# Antibody Fv design review: putative glutaredoxin protein

Target, a putative glutaredoxin protein: MGIHVLVRTTPPCGYCVKTKALLDMKGLAYTTEDHETPERVEAFKNAGHRSFPRVFIDDELIGGFDELQAHLQDKSSGDDDF

Starting antibody Fv: VH: QVQLQESGPGLVKPSETLSLTCTVSGFSISRNSSHWVRQAPGKGLEWLGVITYTGKTYYNTPFTSRLTISVDTSKNQFSLKLSSVTAADTAVYYCAREGVYFLSHWGQGTLVTVSS VL: EIVLTQSPDFQSVTPKEKVTITCRASQSVSKYLHWYQQKPDQSPKLLIKHATTLESGIPSRFSGSGSGTDFTLTINSLEAEDAATYYCQQSASGRWTFGQGTKLEIK

Folding the sequences together gives this model.
Amino acid sequence: MGIHVLVRTTPPCGYCVKTKALLDMKGLAYTTEDHETPERVEAFKNAGHRSFPRVFIDDELIGGFDELQAHLQDKSSGDDDF
Amino acid sequence: QVQLQESGPGLVKPSETLSLTCTVSGFSISRNSSHWVRQAPGKGLEWLGVITYTGKTYYNTPFTSRLTISVDTSKNQFSLKLSSVTAADTAVYYCAREGVYFLSHWGQGTLVTVSS
Amino acid sequence: EIVLTQSPDFQSVTPKEKVTITCRASQSVSKYLHWYQQKPDQSPKLLIKHATTLESGIPSRFSGSGSGTDFTLTINSLEAEDAATYYCQQSASGRWTFGQGTKLEIK
């Protein structure tokens, strides 16, 4: 039940800000990892990541902001419309 | 629940190619990067390489000319081929799932013996 | 290549006592240092991730500390089932490496 977000603040990352805001609004606990140094950006690329943010739930990649938003909407819905 | 299982021949002749497959369940191989690690009998762990969830490969330096890691997403499997093997390649081979920059889950391991 | 050097290579320990294992990196790995336990004839199991974070399901007698180049795995009140080989591993670079291992045996 752990949410972990790979983020970058330098340069500014709009979707990283939106992702943190979404999690805060839902009252969900999470941790972040900032990728500010060339070494960390290289490690990010070597892990196959191509964009910020990267959101993990229980160590499984969900995707970026849009994927997180869809993931949380599906869980909160609970109903299927016909 | 997350599970990984290695499969392949336990005996390989010198100069031939060692070929292993890892079958995963409980997650999609397209969501996490996949690693191979080996351990020679009585020795420590040696990282071999990774295929990322985006298909990029990275091999440990001693293996760059001999190692190929590949993925078959339709079967939820990834594979290892190590060419031109010698007795020094005798080891237990593990597949493992990367979490966030660490190896979260490991297979049971399979012993491969390189012998005439 | 980042070399990880563990100390000691081997330790015979008494149940209920505190055990400390160190891992020293040849250059900074920041917090990207992880600890694994390997019991005889078993695959490794993750204990500690990102230097200090206990993996879910791991007993609280295990803890990790350190940052940069000097790291410690601590077992408070050792139990018999903790007899195993322990490995540190870094993921700070694109080439991952393991320490040589520390074998713990029960007296």

Binder residues are marked HC (heavy chain) or LC (light chain), and unmarked residues belong to the target. Numbering runs sequentially along each chain and follows no antibody scheme. All structures and outcomes here come from computation, with nothing measured.

The site includes a helical stretch from Glu39 to Ala47, strand residues such as His4, Leu6, Glu33, Phe56 and Glu60, and loops carrying His35, Gly48 to Arg50, and Asp59. In the starting model, CDR-H1 reaches Ala47, Asp59 and Glu60, while CDR-H2 covers Asn46 to Arg50. CDR-H3 lies against the strands, His35 and Asp59, and CDR-L1 meets Glu33 and Arg40.

## The heavy-chain loops, the strands and the helix end

The first variant combines HC S33T and HC V100L and is expected to reduce affinity greatly relative to the start. In CDR-H1, HC Thr33 keeps the serine's hydrogen bond to the Ala47 backbone and adds packing there. In CDR-H3, HC Leu100 rests on His4 and Phe56 as the valine does. However, HC Arg31 loses Glu60 and HC Asn32 loses the Asp59 backbone. Added bulk may shift the loops, though neither mutation can be singled out.

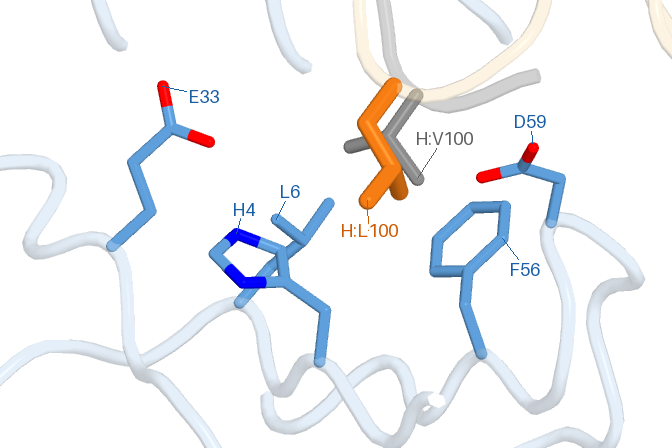
HC V100L is shown with the old side chain in gray, the new one in orange, and target residues including His4, Phe56 and Asp59 in blue. Only one of the repeated predictions is pictured each time, with dashes for its possible hydrogen bonds; a bond that most other predictions lack is treated as absent in the text.

HC R31L, made alone on the starting design, is expected to reduce affinity. The CDR-H1 arginine lies against Glu60 and forms a salt bridge with it. Leucine preserves the packing but has no charge to pair with the carboxylate, which probably accounts for the cost.

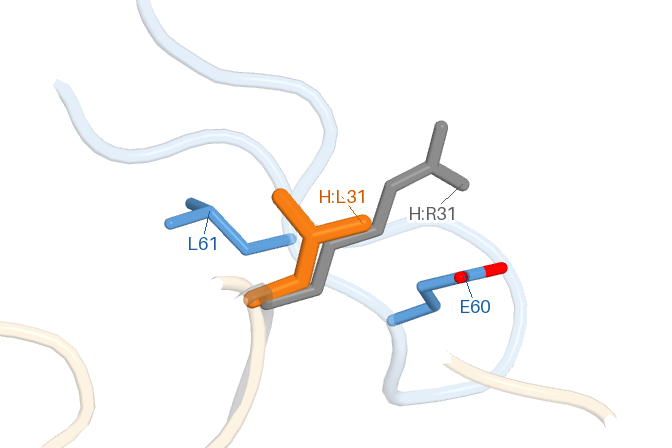
HC R31L is shown beside target Glu60 and Leu61.

Pairing HC Y101K with LC Y32K is expected to reduce affinity sharply. HC Tyr101 in CDR-H3 contacts Leu6 and Glu33 and hydrogen bonds to His35, while LC Tyr32 in CDR-L1 hydrogen bonds to Glu33 and Arg40. With both rings replaced by flexible, charged lysines, the binder cannot be placed reliably on the target, so the new contacts are unknown.

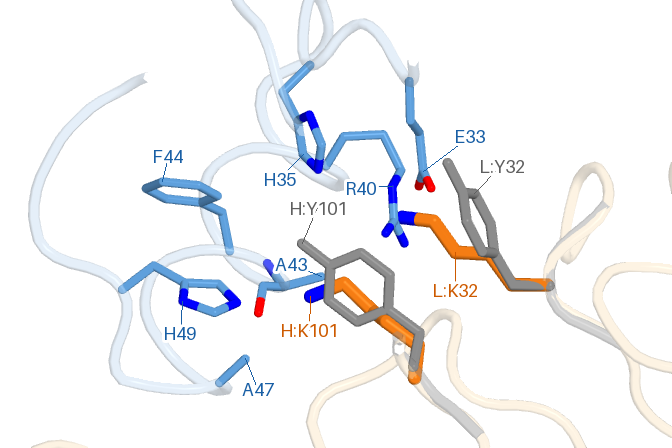
HC Y101K and LC Y32K are laid onto the earlier design's pose, near target Glu33, His35, Arg40 and Phe44.

HC Y101L by itself is also expected to reduce affinity greatly, and again no dependable bound arrangement emerges. Leucine is hydrophobic but lacks the tyrosine's reach, flat ring and hydroxyl. This suggests that the surface around Leu6, Glu33 and His35 needs more than a nonpolar side chain.

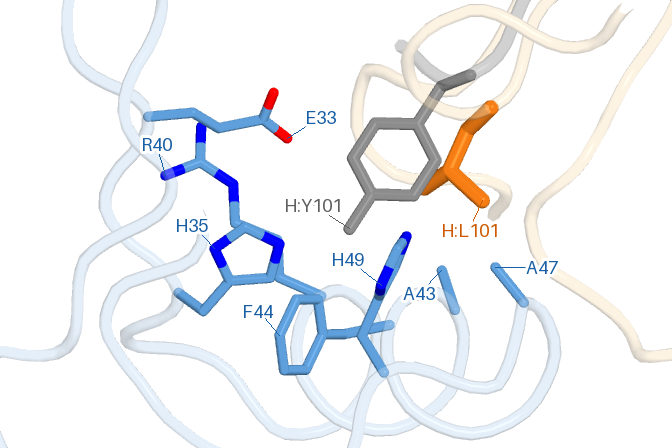
HC Y101L is shown among target Glu33, His35, Ala43, Phe44 and Ala47.

The single mutation HC S33N is expected to enhance affinity. Like serine, asparagine hydrogen bonds to the Ala47 backbone, and the differences appear elsewhere. HC Arg31 gains a main-chain hydrogen bond with Leu61, and HC Arg97 settles against Asp59 and bonds to its backbone. The longer amide may hold Ala47 while letting neighboring loops sit better. This variant becomes the best design so far.

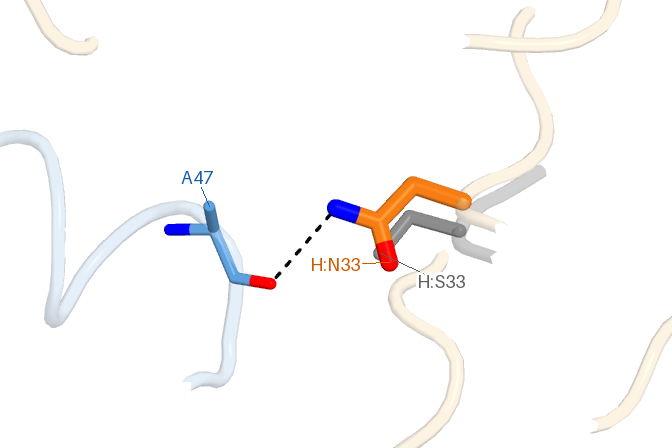
HC S33N is shown next to target Ala47.

## The helix face and the patch around Asp59 and Glu60

Adding LC K31T and LC A92V is expected to enhance affinity further. In CDR-L1, a lysine resting on Glu33 gives way to a threonine that hydrogen bonds to Arg40. In CDR-L3, an alanine that only grazes the helix becomes a valine that contacts Glu42, with its backbone bonding to Asn46. HC Tyr101 also gains packing against Ala43, Phe44 and Ala47. Less positive charge near Arg40 and a closer fit to the helix could both contribute, and both mutations are carried forward.

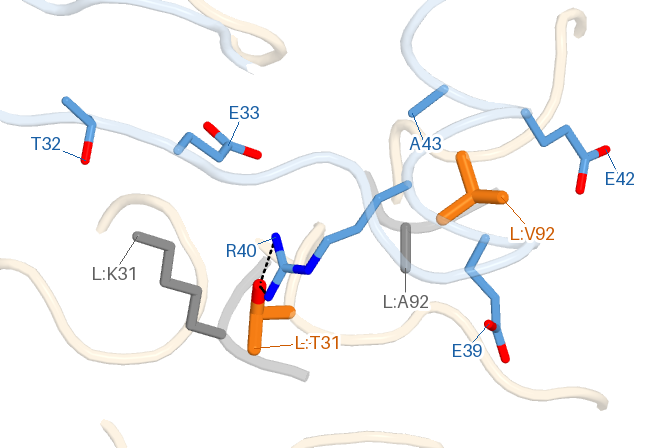
LC A92V and LC K31T are shown with target Glu33, Arg40, Glu42 and Ala43.

With HC R31K and LC Y32E together, affinity is expected to stay about the same. HC Lys31 retains the positive charge, the Glu60 packing and the main-chain bond to Leu61. LC Glu32 gives up the tyrosine's packing and hydrogen bonds for a salt bridge to Arg40, while sitting near the like charge of Glu33. These effects may roughly cancel, and neither mutation is kept.

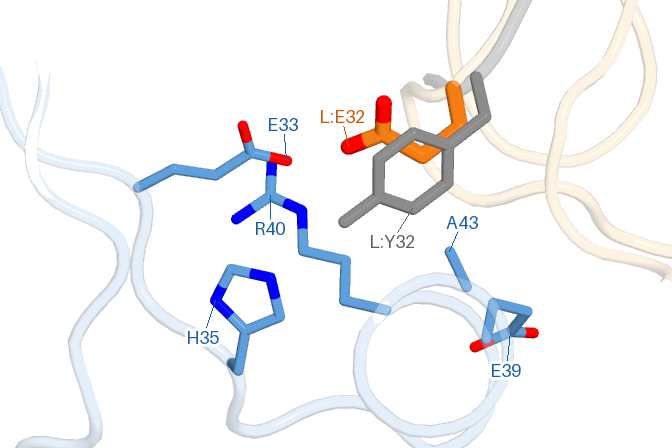
LC Y32E is shown near target Glu33, His35 and Arg40.

HC R31D is expected to reduce affinity by a large margin. The arginine's Glu60 packing and Leu61 bond disappear, leaving a carboxylate close to that of Glu60. The adjacent HC Asn32 also loses its bond to Asp59. Repulsion plausibly pushes CDR-H1 off this acidic patch, which fits the tolerance for lysine and the smaller penalty for leucine.

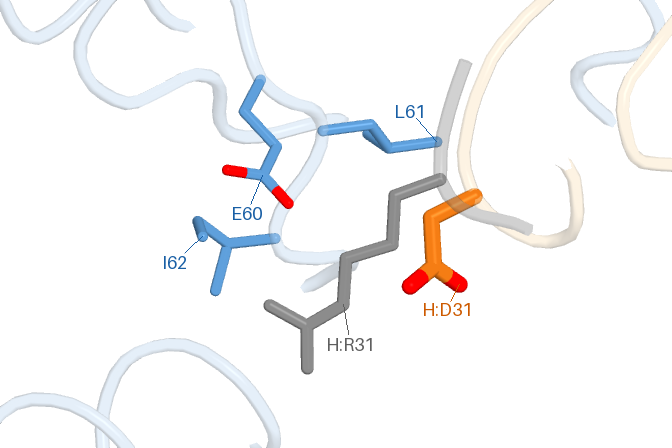
HC R31D is shown alongside target Glu60, Leu61 and Ile62.

A variant carrying HC F102Y and LC V92A is expected to leave affinity essentially unchanged. In CDR-H3, HC Tyr102 stays against Asp59 like the phenylalanine and adds a hydrogen bond to it. LC Ala92 loses the valine's Glu42 contact and backbone bond to Asn46. Either a gain offsets a loss or neither matters much, and the best design so far stands.

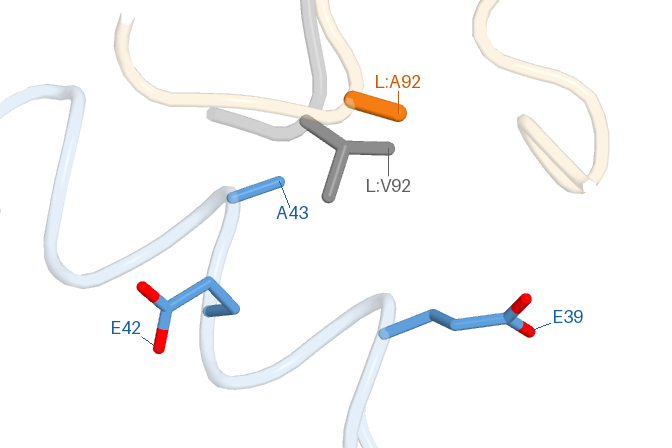
LC V92A is shown facing target Glu39, Glu42 and Ala43.

Combining HC N32R with HC Y101L is expected to reduce affinity greatly. HC Arg32 trades the asparagine's bond to the Asp59 backbone for contact with Glu60, while HC Arg31 loses both Glu60 and Leu61. HC Leu101 merely brushes Ala43 and Ala47, whereas tyrosine spans the strands, His35 and the helix. The earlier leucine result suggests that this lost packing could suffice, though the CDR-H1 change may add to it.

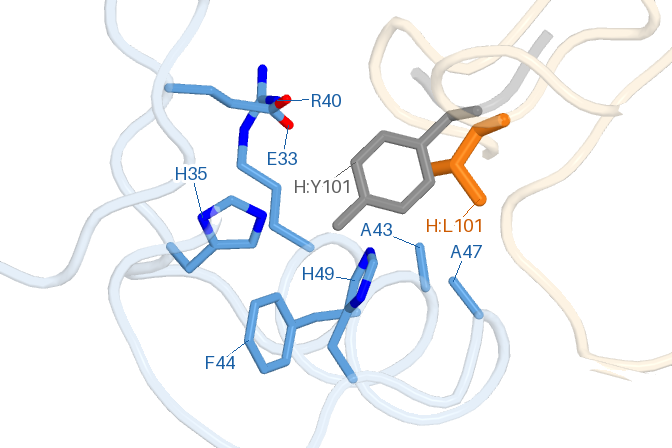
HC Y101L is shown with target His35, Ala43, Phe44 and Ala47 around it.

HC Y101L together with LC V92Y is likewise expected to reduce affinity severely. No trustworthy complex is predicted, so the contacts that replace those of HC Tyr101 and LC Val92 cannot be described. An aromatic ring in CDR-L3 does not appear to make up for the one removed from CDR-H3, and its own effect remains unknown.

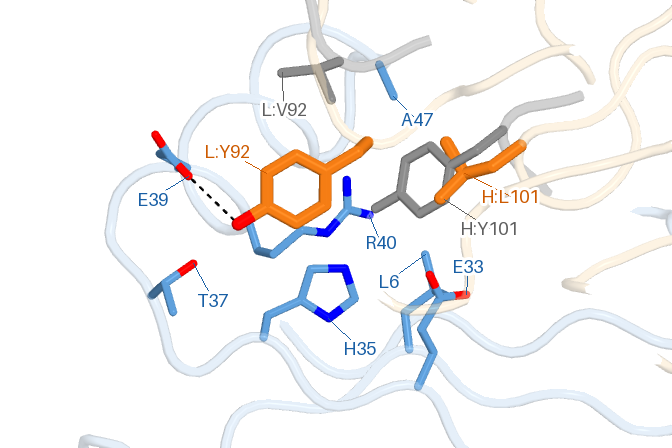
HC Y101L and LC V92Y are shown with target Leu6, Glu33, His35, Glu39 and Arg40.

Little change in affinity is expected from HC K56R plus LC V92L. In CDR-H2, the lysine's hydrogen bond to the Lys45 backbone fades to a glancing contact with arginine. LC Leu92 leans on Glu39 in place of the valine's contacts with Glu42 and Asn46. Both positions seem to allow some variation, and neither mutation is adopted.

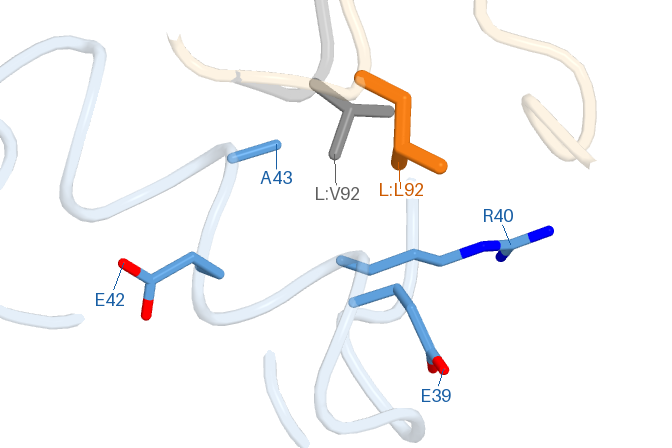
LC V92L is shown beside target Glu39, Arg40, Glu42 and Ala43.

## CDR-L1 and CDR-H3 around His35, Glu39 and Arg40

HC T57L and LC S30D are together expected to enhance affinity. HC position 57, in CDR-H2, makes no lasting target contact with either side chain. LC Ser30 only rests against Glu39, whereas aspartate also hydrogen bonds to Thr37 and forms a salt bridge with Arg40. Nearby, LC Tyr32 switches a hydrogen bond from Arg40 to His35, and LC His50 gains one to Glu33. The new charge pair is the likelier cause, despite the nearness of Glu39, but an indirect effect of HC Leu57 cannot be excluded. Both mutations join the best design so far.

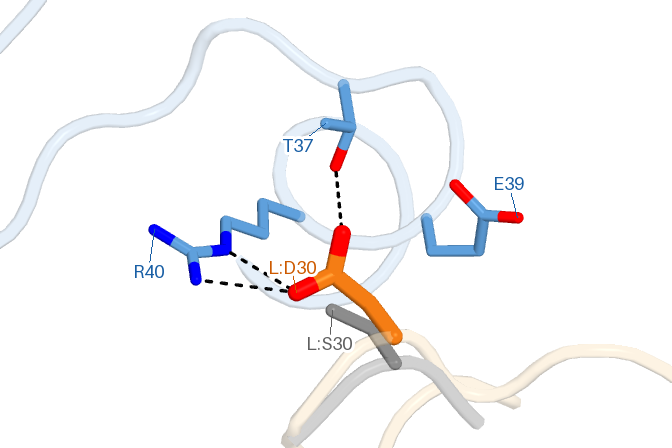
LC S30D is shown with target Thr37, Glu39 and Arg40.

On this background, LC S28E is expected to have little effect on affinity. The CDR-L1 serine touches Glu39 and hydrogen bonds to it. Glutamate keeps the packing, loses the bond and brings a like charge close. The contacts alone do not explain why this costs so little, and the serine stays.

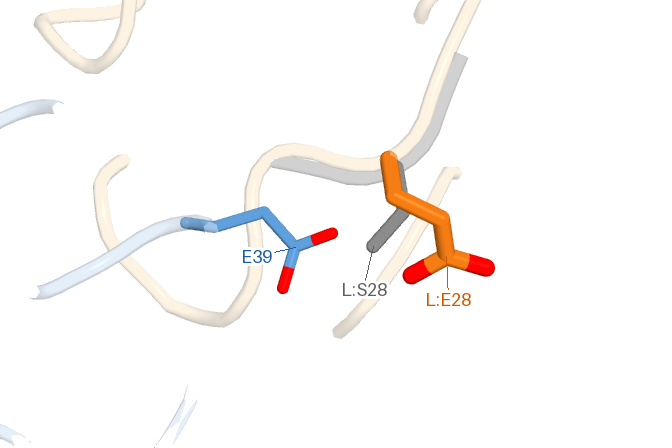
LC S28E is shown next to target Glu39.

The CDR-H3 pair HC R97T and HC Y101T is expected to reduce affinity. HC Thr97 lacks the arginine's hold on Asp59, and HC Thr101 keeps only a faint contact with Ala47 out of the tyrosine's broad footprint. CDR-H1 also rearranges, with HC Phe27 meeting Asp59 and Glu60 as HC Arg31 loses its Glu60 packing. Both threonines are probably too short to do the work of the residues they replace, although their effects cannot be separated.

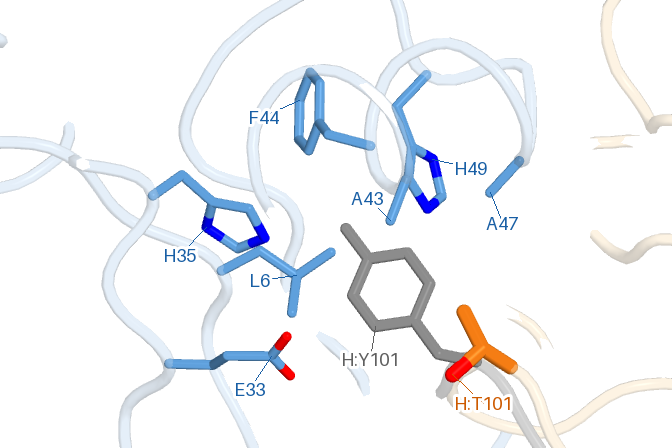
HC Y101T is shown among target Leu6, Glu33, His35, Phe44 and Ala47.

LC D30R alone is expected to reduce affinity greatly. The aspartate's salt bridge to Arg40 and hydrogen bond to Thr37 vanish, and arginine scarcely reaches Thr37. HC Tyr101 also loses packing against His35 and Ala43. A long, positive side chain seems poorly suited beside Arg40, even with Glu39 nearby.

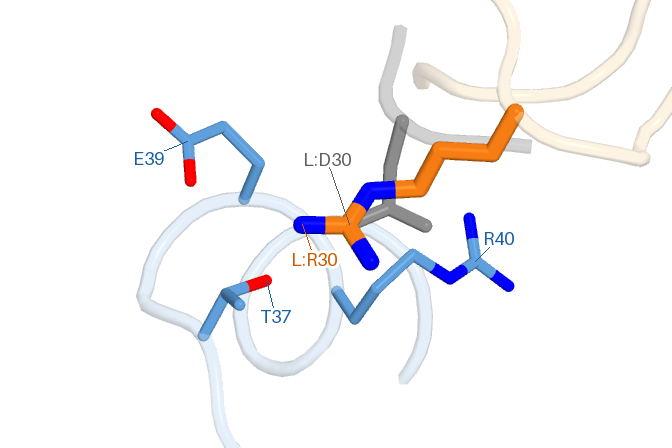
LC D30R is shown near target Thr37, Glu39 and Arg40.

With LC Y32E as the only mutation, affinity is expected to remain much the same. The tyrosine's hydrogen bonds to Glu33 and His35 go, along with its packing and the bond from LC His50 to Glu33. Glutamate sits near the like charge of Glu33, this time without a salt bridge to Arg40. These contacts do not account for the neutral outcome, and the mutation is not retained.

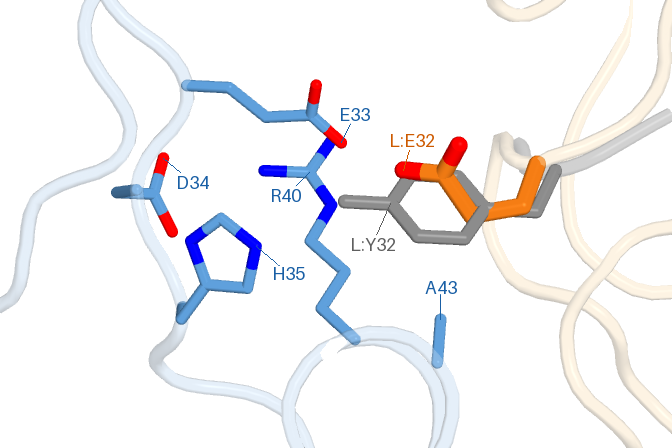
LC Y32E is shown with target Glu33, Asp34, His35, Arg40 and Ala43.

## The whole interface

The best design overall carries HC S33N and T57L with LC S30D, K31T and A92V. Together these mutations are expected to enhance affinity greatly over the start, and the interface is predicted with confidence.

Final design: VH: QVQLQESGPGLVKPSETLSLTCTVSGFSISRNNSHWVRQAPGKGLEWLGVITYTGKLYYNTPFTSRLTISVDTSKNQFSLKLSSVTAADTAVYYCAREGVYFLSHWGQGTLVTVSS VL: EIVLTQSPDFQSVTPKEKVTITCRASQSVDTYLHWYQQKPDQSPKLLIKHATTLESGIPSRFSGSGSGTDFTLTINSLEAEDAATYYCQQSVSGRWTFGQGTKLEIK

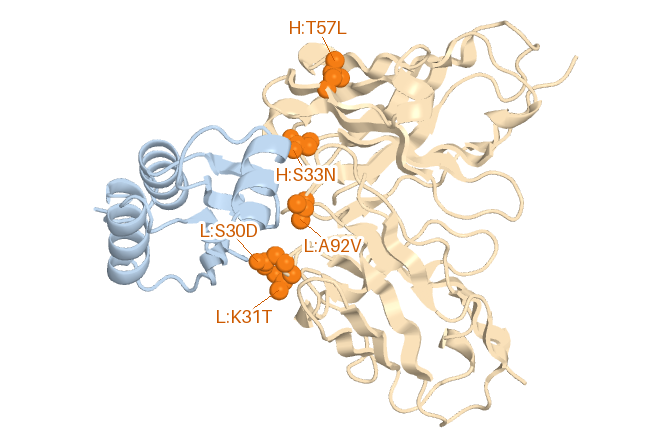
The whole final complex is shown with the target in pale blue, the binder in pale orange and the side chains that differ from the start as orange spheres.

The predictions favor a tyrosine at HC 101, where it packs against Leu6, Glu33, Ala43, Phe44 and Ala47 and hydrogen bonds to His35. Every variant with leucine, lysine or threonine there is expected to reduce affinity, although only leucine is tested alone.

Around that ring, they favor complementary charges. HC 31 is best left positive beside Glu60, with arginine retained and lysine apparently acceptable, while leucine and especially aspartate are disfavored. LC 30 suits a short acidic side chain that reaches Thr37 and Arg40, and arginine should be avoided there.

Polar contacts to the target backbone support the modelled interface. Asparagine is preferred to serine at HC 33 against Ala47, while HC Asn32 and HC Arg97 hold Asp59. Enlarging HC 33 and HC 100 together to threonine and leucine is disfavored. LC Thr31 and LC Val92 are favored as a pair, although alanine and leucine at LC 92 also appear in variants with little predicted change.

LC 28 and LC 32 each accept glutamate, so a nearby like charge is not always penalized. The predictions leave room to vary those positions in a binder that keeps the tyrosine at HC 101, a positive charge facing Glu60 and a negative charge facing Arg40.